# Side-chain replacements in a minibinder for bacterial hypoxanthine phosphoribosyltransferase

Target sequence: MNKDIERILFSEEQLKSRVKEVGAEISRDYKDKNPLLVGILKGSVVFMADLMRAVDIPCQIAFLSARSYGLKASSSGKIDMDGDIEYALGAHAQGRHIILVEDILDTALTLYTVSGRIRELNPASVKICALLDKQVSRSIDLHADYKCFDVENEFVVGYGLDYAQDYRNLPYIGVLKREVYSAD

Starting binder sequence: QPRNIEEDYTPEEFENLIKAFLETMKSRGEKPSKEEVEYLEKTIKSEEFQEILKKELEEFEKSQ

The two are predicted to dock like this:
Amino acid sequence: MNKDIERILFSEEQLKSRVKEVGAEISRDYKDKNPLLVGILKGSVVFMADLMRAVDIPCQIAFLSARSYGLKASSSGKIDMDGDIEYALGAHAQGRHIILVEDILDTALTLYTVSGRIRELNPASVKICALLDKQVSRSIDLHADYKCFDVENEFVVGYGLDYAQDYRNLPYIGVLKREVYSAD
Amino acid sequence: QPRNIEEDYTPEEFENLIKAFLETMKSRGEKPSKEEVEYLEKTIKSEEFQEILKKELEEFEKSQ
Repeated sequence: MNKDIERILFSEEQLKSRVKEVGAEISRDYKDKNPLLVGILKGSVVFMADLMRAVDIPCQIAFLSARSYGLKASSSGKIDMDGDIEYALGAHAQGRHIILVEDILDTALTLYTVSGRIRELNPASVKICALLDKQVSRSIDLHADYKCFDVENEFVVGYGLDYAQDYRNLPYIGVLKREVYSAD
Repeated sequence: QPRNIEEDYTPEEFENLIKAFLETMKSRGEKPSKEEVEYLEKTIKSEEFQEILKKELEEFEKSQ
């Protein structure tokens, strides 16, 4: 166990087993629909890699940087938020069955905004798959359609989740020691 | 990501995210709840943007 981890919350084995279960659920629900799995970078990278291999029907993947959509809405003459989303999803968002894949659903400000903008492109459906559902942090009314685990009000890292870009490569999800992230 | 979301963005980026969020709500015919308004007001540091937020929220009241 990494020295900065207070305890392991979800082991590598638990993650592998649960992701397989959720992948099977998606496979049943999206039979013959060729869903597009859209990962929200960077935190979703590990979850997406495992989830797509657990989805045993034809599917496609794409990635969207959560940061880029707000940056491009303003004064610079750059591609607006809708243009960035169309670029990430290709020219064919219309009529697609889209699953947004997120590492942790906490306040939900970003994911609410992204999902709403994707809906304006007239997909066949938009649903949300979260590795972790942290309802205690939820400030925006948004719910996951698929989730792997519920989490309490704890600072978690690993399996793609970070603190200051560190710990993403841990094969488990652990609770970060308070002295690592607290300035007290 | 248990840290405050505004720490992931520059102040300008976070303000743009809030604007995009509110535009998304308007396009869906929705209005921010009391809890959502409190969250937005609490997270904004800039007095200039607090005035902008106030005007944006007033537009929801007029359009409803």

The site on this bacterial hypoxanthine phosphoribosyltransferase centred on a helix bearing Leu109, Tyr112 and Arg117, flanked by Arg67, Leu71, Ser139 and Ile140. The 64-residue binder laid its first helix across it, while its second helix and N-terminal loop reached neighbouring loops. All structures and binding outcomes were computed, not measured.

Each variant was made from the baseline, the best design up to that point. Residues numbered up to 64 below are the binder's, and higher numbers are the target's.

## Glu13Arg + Leu17Lys + Ala20Val + Glu23Lys

In the first helix, Glu13 formed a salt bridge with target Arg67 and touched Leu71, while Leu17 lay against Leu109. Ala20's backbone hydrogen-bonded to Arg117, which Glu23 grazed. With these replacements in place, predicted binding was far weaker, and no reliable pose emerged. Adding positive charges near target arginines and a hydrophobic contact was plausibly costly, though no replacement was isolated.

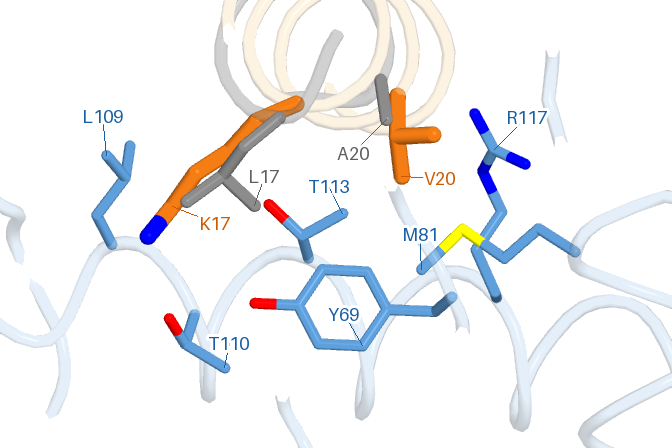
Leu17Lys and Ala20Val laid onto the earlier pose near Leu109, Thr113 and Arg117, with old side chains gray, new ones orange and target residues blue. Throughout, dashed lines are the polar contacts of just the one model drawn; a bond that most other predictions lack is treated as absent in the text.

## Glu12Pro

Glu12, early in the first helix, had no lasting target contact. Predicted affinity fell sharply, and the binder could not be placed with confidence. Lost contacts did not explain this; proline, lacking a backbone NH, may have disturbed the helix.

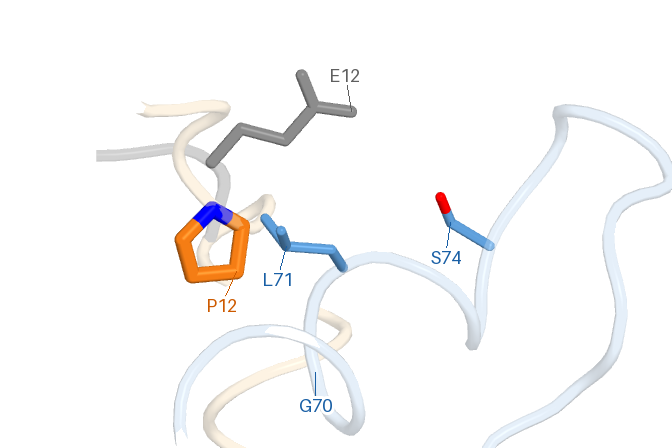
Glu12Pro laid onto the earlier pose beside target Gly70, Leu71 and Ser74.

## Tyr39Ile

Tyr39, in the second helix, rested against target Ser139. The predicted interaction benefited, and this variant became the baseline.

Ile39 met Arg138 instead, and the pose shifted. Arg3 gained a hydrogen bond to Asp162's backbone, Glu7 reached Tyr163 and Glu13 reached Ala66. Phe14 left Leu109, and hydrogen bonds from Thr24 to Arg117 and Glu36 to Asp141 disappeared. The smaller branched side chain may have let the whole binder settle more favourably.

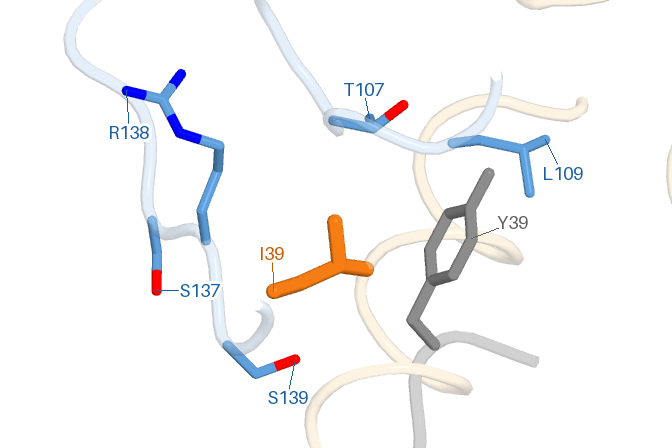
Tyr39Ile beside target Ser137, Arg138 and Ser139.

## Arg3Lys + Glu7Leu

In the N-terminal loop, Arg3 lay against target Phe155 and held Asp162 through a salt bridge and a hydrogen bond to its backbone. Glu7 touched Tyr163. With both replaced, modelled binding was much weaker and the pose uncertain. Lysine kept the charge but perhaps could not reproduce arginine's hydrogen bonding; Glu7Leu could equally have contributed.

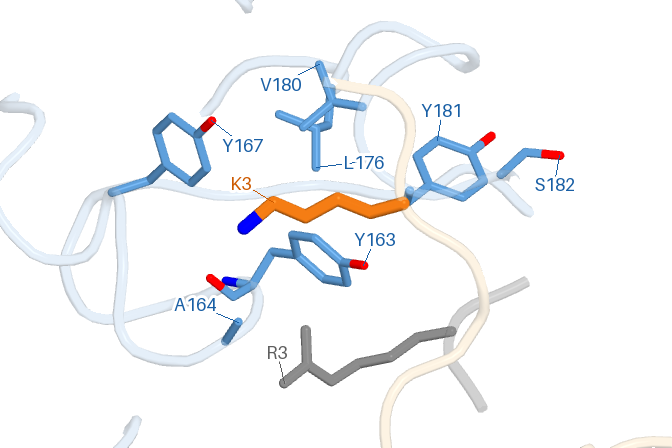
Arg3Lys laid onto the earlier pose near target Tyr163, Ala164 and Tyr181.

## Leu17Gln + Glu35Asn

Leu17 sat among target Tyr69, Leu109 and Thr113, whereas Glu35, in the second helix, only brushed Ser139. Computed affinity dropped steeply, leaving no dependable pose. A polar amide in leucine's largely hydrophobic setting seemed the likelier cause.

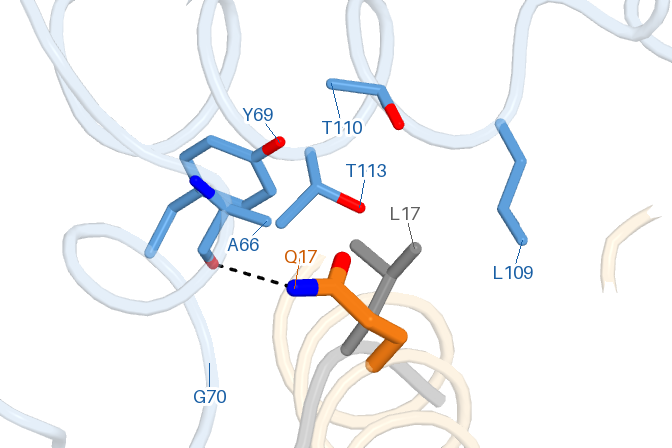
Leu17Gln among target Tyr69, Leu109 and Thr113.

## Arg3Leu + Leu17Val + Glu36Met + Ile39Ala

Arg3 held target Asp162, Leu17 contacted the Leu109 patch, Glu36 met Ser139 and Ile140, and Ile39 touched Arg138. The predicted interaction suffered.

Leu3 merely grazed Lys134, and Val17 made no consistent contact. Met36 stayed against Ser139 and Ile140 without the backbone hydrogen bond to Ser139, and Ala39 moved to Ser139. Asp8's backbone gained a bond to Arg67, but Pro2 left Asn153, and Tyr9 and Glu13 left Ala66. Losing the salt bridge and shortening hydrophobic side chains probably outweighed that gain.

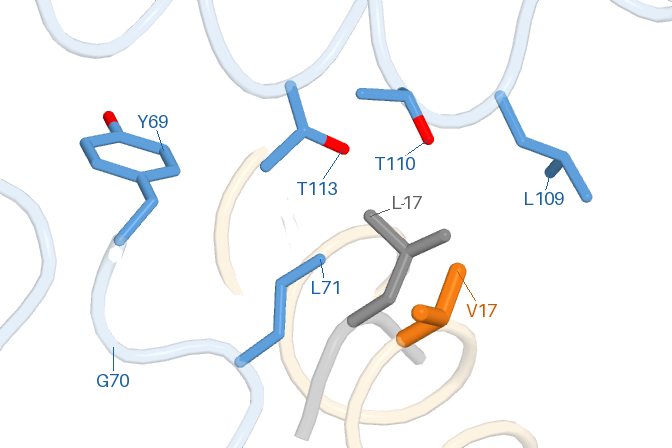
Leu17Val near target Tyr69, Leu109 and Thr113.

## Tyr9Phe + Phe21Leu

Tyr9, just before the first helix, touched target Ala66 and hydrogen-bonded to Tyr69 and Thr110. Phe21, within that helix, nestled against Leu109, Tyr112 and Ile140. With this pair in place, predicted binding was far weaker, with no trustworthy pose. Either the missing hydroxyl or the smaller side chain at 21 could have been responsible.

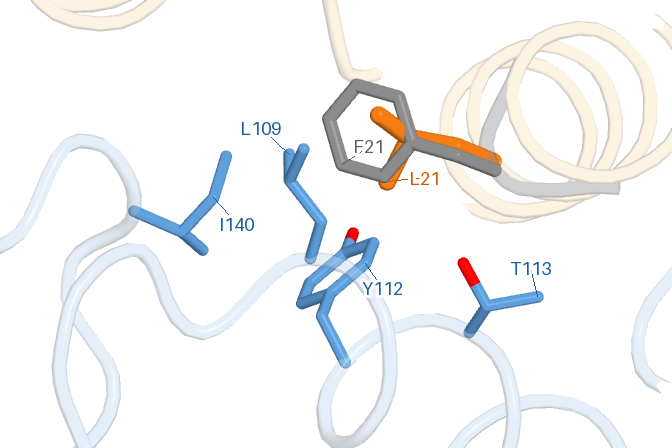
Phe21Leu against target Leu109, Tyr112 and Ile140.

## Tyr9Met + Glu13Leu + Ala20Val + Ser33Pro

Tyr9 bonded to target Tyr69 and Thr110, Glu13 touched Ala66, and Ala20 lay against Gly70 and Leu71. Ser33, between the helices, had no regular partner. Expected affinity fell heavily, and no pose was convincing. Methionine could not supply tyrosine's hydroxyl, and valine may have crowded the target loop, but their effects could not be separated from the others.

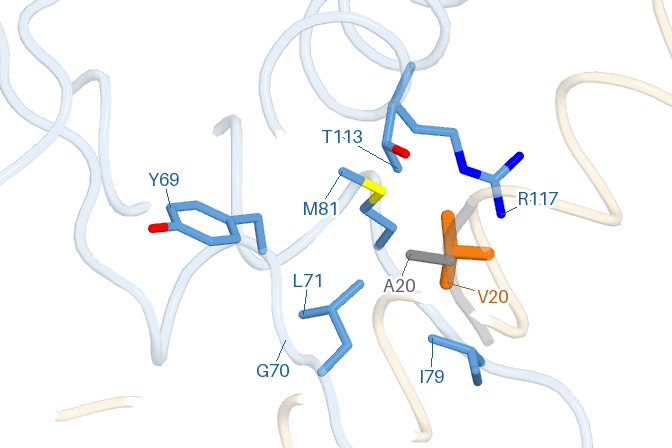
Ala20Val near target Tyr69, Gly70, Leu71 and Arg117.

## Lys19Ile + Glu23Leu

Both first-helix residues leaned on target Leu71. The modelled interaction suffered greatly, and the binder's placement became unreliable. The contacts offered little explanation, since hydrophobic side chains might have been expected to suit a leucine neighbour.

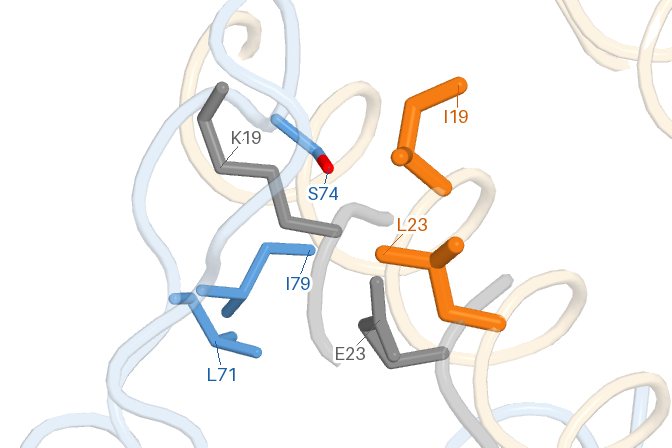
Lys19Ile and Glu23Leu near target Leu71, Ser74 and Ile79.

## Glu30Gln + Thr43Val

Glu30, in the loop between the helices, hydrogen-bonded to target Tyr112, and second-helix Thr43 skimmed Thr107. With these replacements, predicted binding was weaker.

Both contacts survived, but farther away Glu7 left Tyr163, Tyr9 lost its bond to Tyr69, and Asp8 drew back from like-charged Asp162. Neutral glutamine may have been a poorer acceptor than glutamate, though the local contacts did not explain the decline.

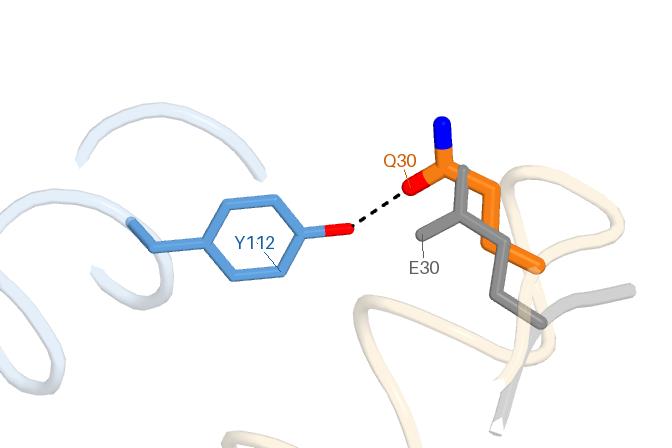
Glu30Gln beside target Tyr112.

## Tyr9Ile + Ala20Asp

Tyr9 still engaged target Ala66, Tyr69 and Thr110, and Ala20 faced Gly70 and Leu71. Computed affinity went down.

The binder adopted a different pose, with Ile9 against Tyr112 and Asp20 against Thr107, Arg138 and Ser139, hydrogen-bonding to the last. Removing the hydroxyl and introducing a charge at a close contact may together have disfavoured the earlier arrangement.

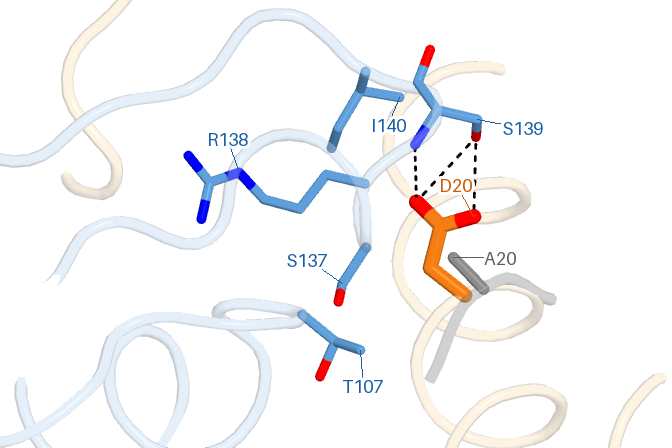
Ala20Asp near target Thr107, Arg138 and Ser139, with the old binder laid onto the new pose.

## Gln1Gly + Thr24Val

Terminal Gln1 touched target Tyr181 and bonded to it through its backbone. First-helix Thr24 rested on Tyr112 and Gly116. The predicted interaction improved, and both replacements joined Tyr39Ile in the baseline.

Gly1's backbone bonded to Asn153, and Val24 extended its contacts to Arg117. Pro2 gained Glu154 and Phe155, and Thr43 closed on Thr107, while Asn16, Lys19 and Glu23 released Leu71. A methyl in place of threonine's hydroxyl probably suited this largely nonpolar surface, although the more flexible terminus may also have helped.

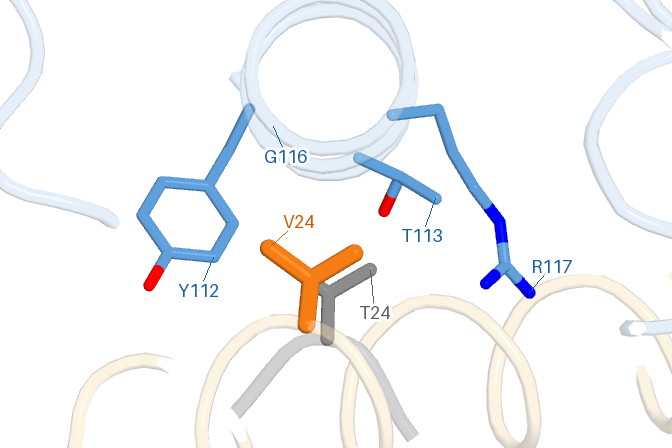
Thr24Val against target Tyr112, Gly116 and Arg117.

## Glu36Thr + Thr43Arg

In the second helix, Glu36 now only brushed target Ser139, Ile140 and Asp141, while Thr43 lay against Thr107. With the pair in place, predicted binding was stronger, and both were kept.

Arg43 retained Thr107 and added a salt bridge to Asp106. Thr36 lightly touched Ser139 and Ile140, and Pro2 lost Glu154 and Phe155. The new charge pair was the likeliest benefit, perhaps aided by removing an acid near Asp141.

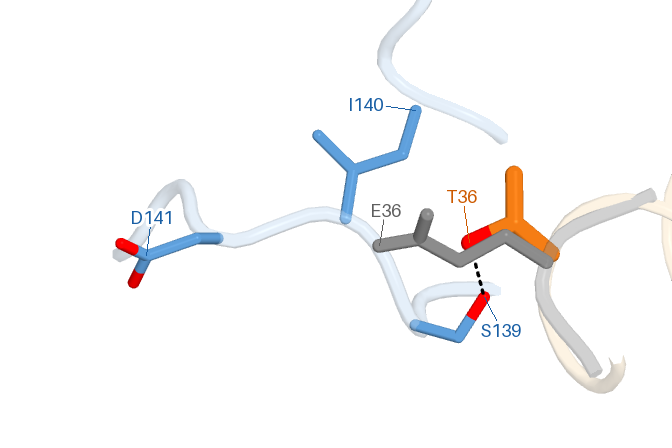
Glu36Thr beside target Ser139, Ile140 and Asp141.

## Pro2Ile

Pro2, in the N-terminal loop, touched target Asn153. Predicted affinity was about the same, so the baseline stood. Ile2 made the same contact, suggesting that proline's ring was not required here.

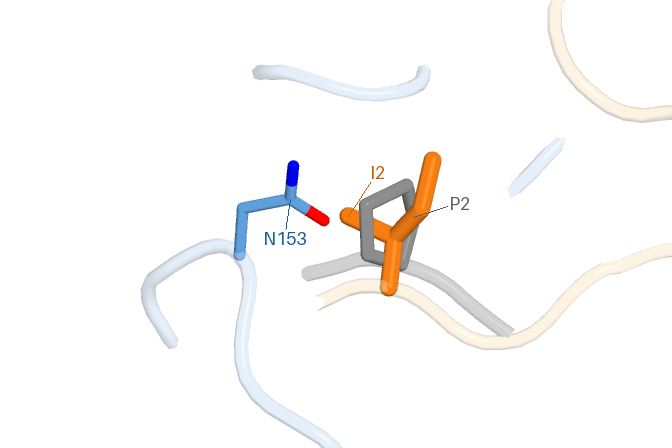
Pro2Ile beside target Asn153.

## Pro2Ile + Ile5Leu + Ala20Ser + Val24Ile

Pro2 touched target Asn153, and Ile5, in the same loop, had no persistent contact. Ala20 now grazed Tyr69, Thr113 and Arg117, while Val24 covered Tyr112, Thr113, Gly116 and Arg117. The computed interaction benefited, and all four replacements were carried forward.

Ser20 hydrogen-bonded to Arg117 and Gly70's backbone, Ile24 kept valine's partners, and Thr36 settled against Ile140. Ile2 only skimmed Asn153, Phe155 and Tyr181, and Leu5 stayed clear. Since Pro2Ile alone had made little difference, serine's small polar group and fuller packing at 24 were the more plausible contributors.

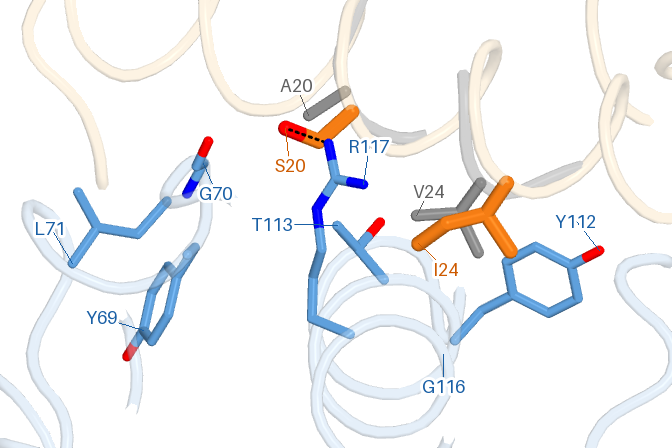
Ala20Ser and Val24Ile near target Gly70, Tyr112, Thr113 and Arg117.

## Glu13Leu + Glu30Leu

Glu13 rested against target Ala66, and Glu30 hydrogen-bonded to Tyr112. With leucine at both positions, modelled binding was weaker than for the baseline. Leu13 only grazed Ala66, Arg67 and Leu71, and Leu30 brushed Tyr112 without bonding. Giving up carboxylates for loose hydrophobic contacts was probably a poor exchange.

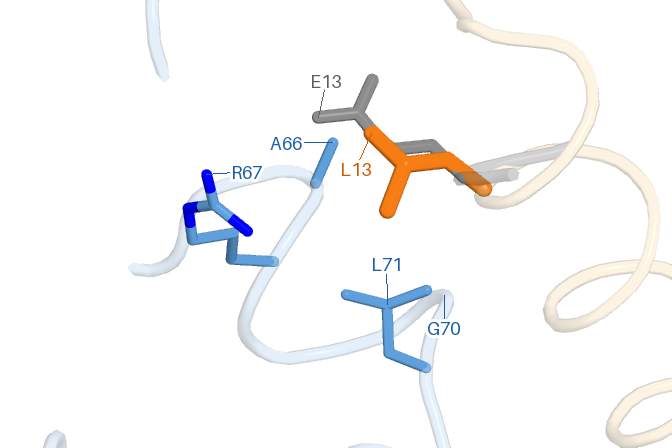
Glu13Leu near target Ala66, Arg67 and Leu71.

## The final design and what the target favours

The best design carried Gln1Gly + Pro2Ile + Ile5Leu + Ala20Ser + Thr24Ile + Glu36Thr + Tyr39Ile + Thr43Arg. It was predicted to bind far better than the starting binder, with a confidently modelled interface.

Final binder sequence: GIRNLEEDYTPEEFENLIKSFLEIMKSRGEKPSKETVEILEKRIKSEEFQEILKKELEEFEKSQ

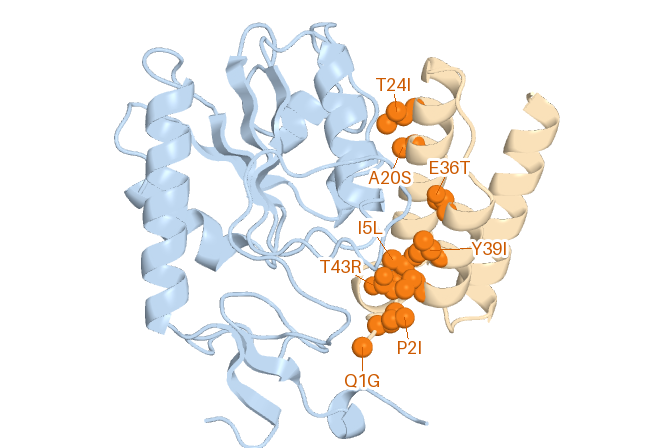
The final complex, with the target pale blue, the binder pale orange and side chains that differ from the start as orange spheres.

The predictions favoured a hydrophobic centre, with binder Leu17, Ile18, Phe21, Ile24 and Met25 covering the target surface around Leu109, Tyr112 and Thr113. Position 20 suited a small hydroxyl linking Gly70 and Arg117, the latter also paired with Glu23. In the second helix, isoleucine at 39 was preferred to tyrosine beside Arg138, the only gain traced to a single replacement.

Around that centre, the predictions favoured matched polar partners: binder Arg3 with target Asp162, Arg43 with Asp106, Tyr9 with Thr110, Glu30 with Tyr112, and Thr36 with Ser139.

They argued against proline at 12 and, on the less certain evidence of combined replacements, against polar or shorter side chains at 17, valine or aspartate at 20, and leucine at 21. Variants that replaced Arg3, Tyr9, Glu13, Glu23 or Glu30 were all predicted to bind more weakly, so these positions were best left intact.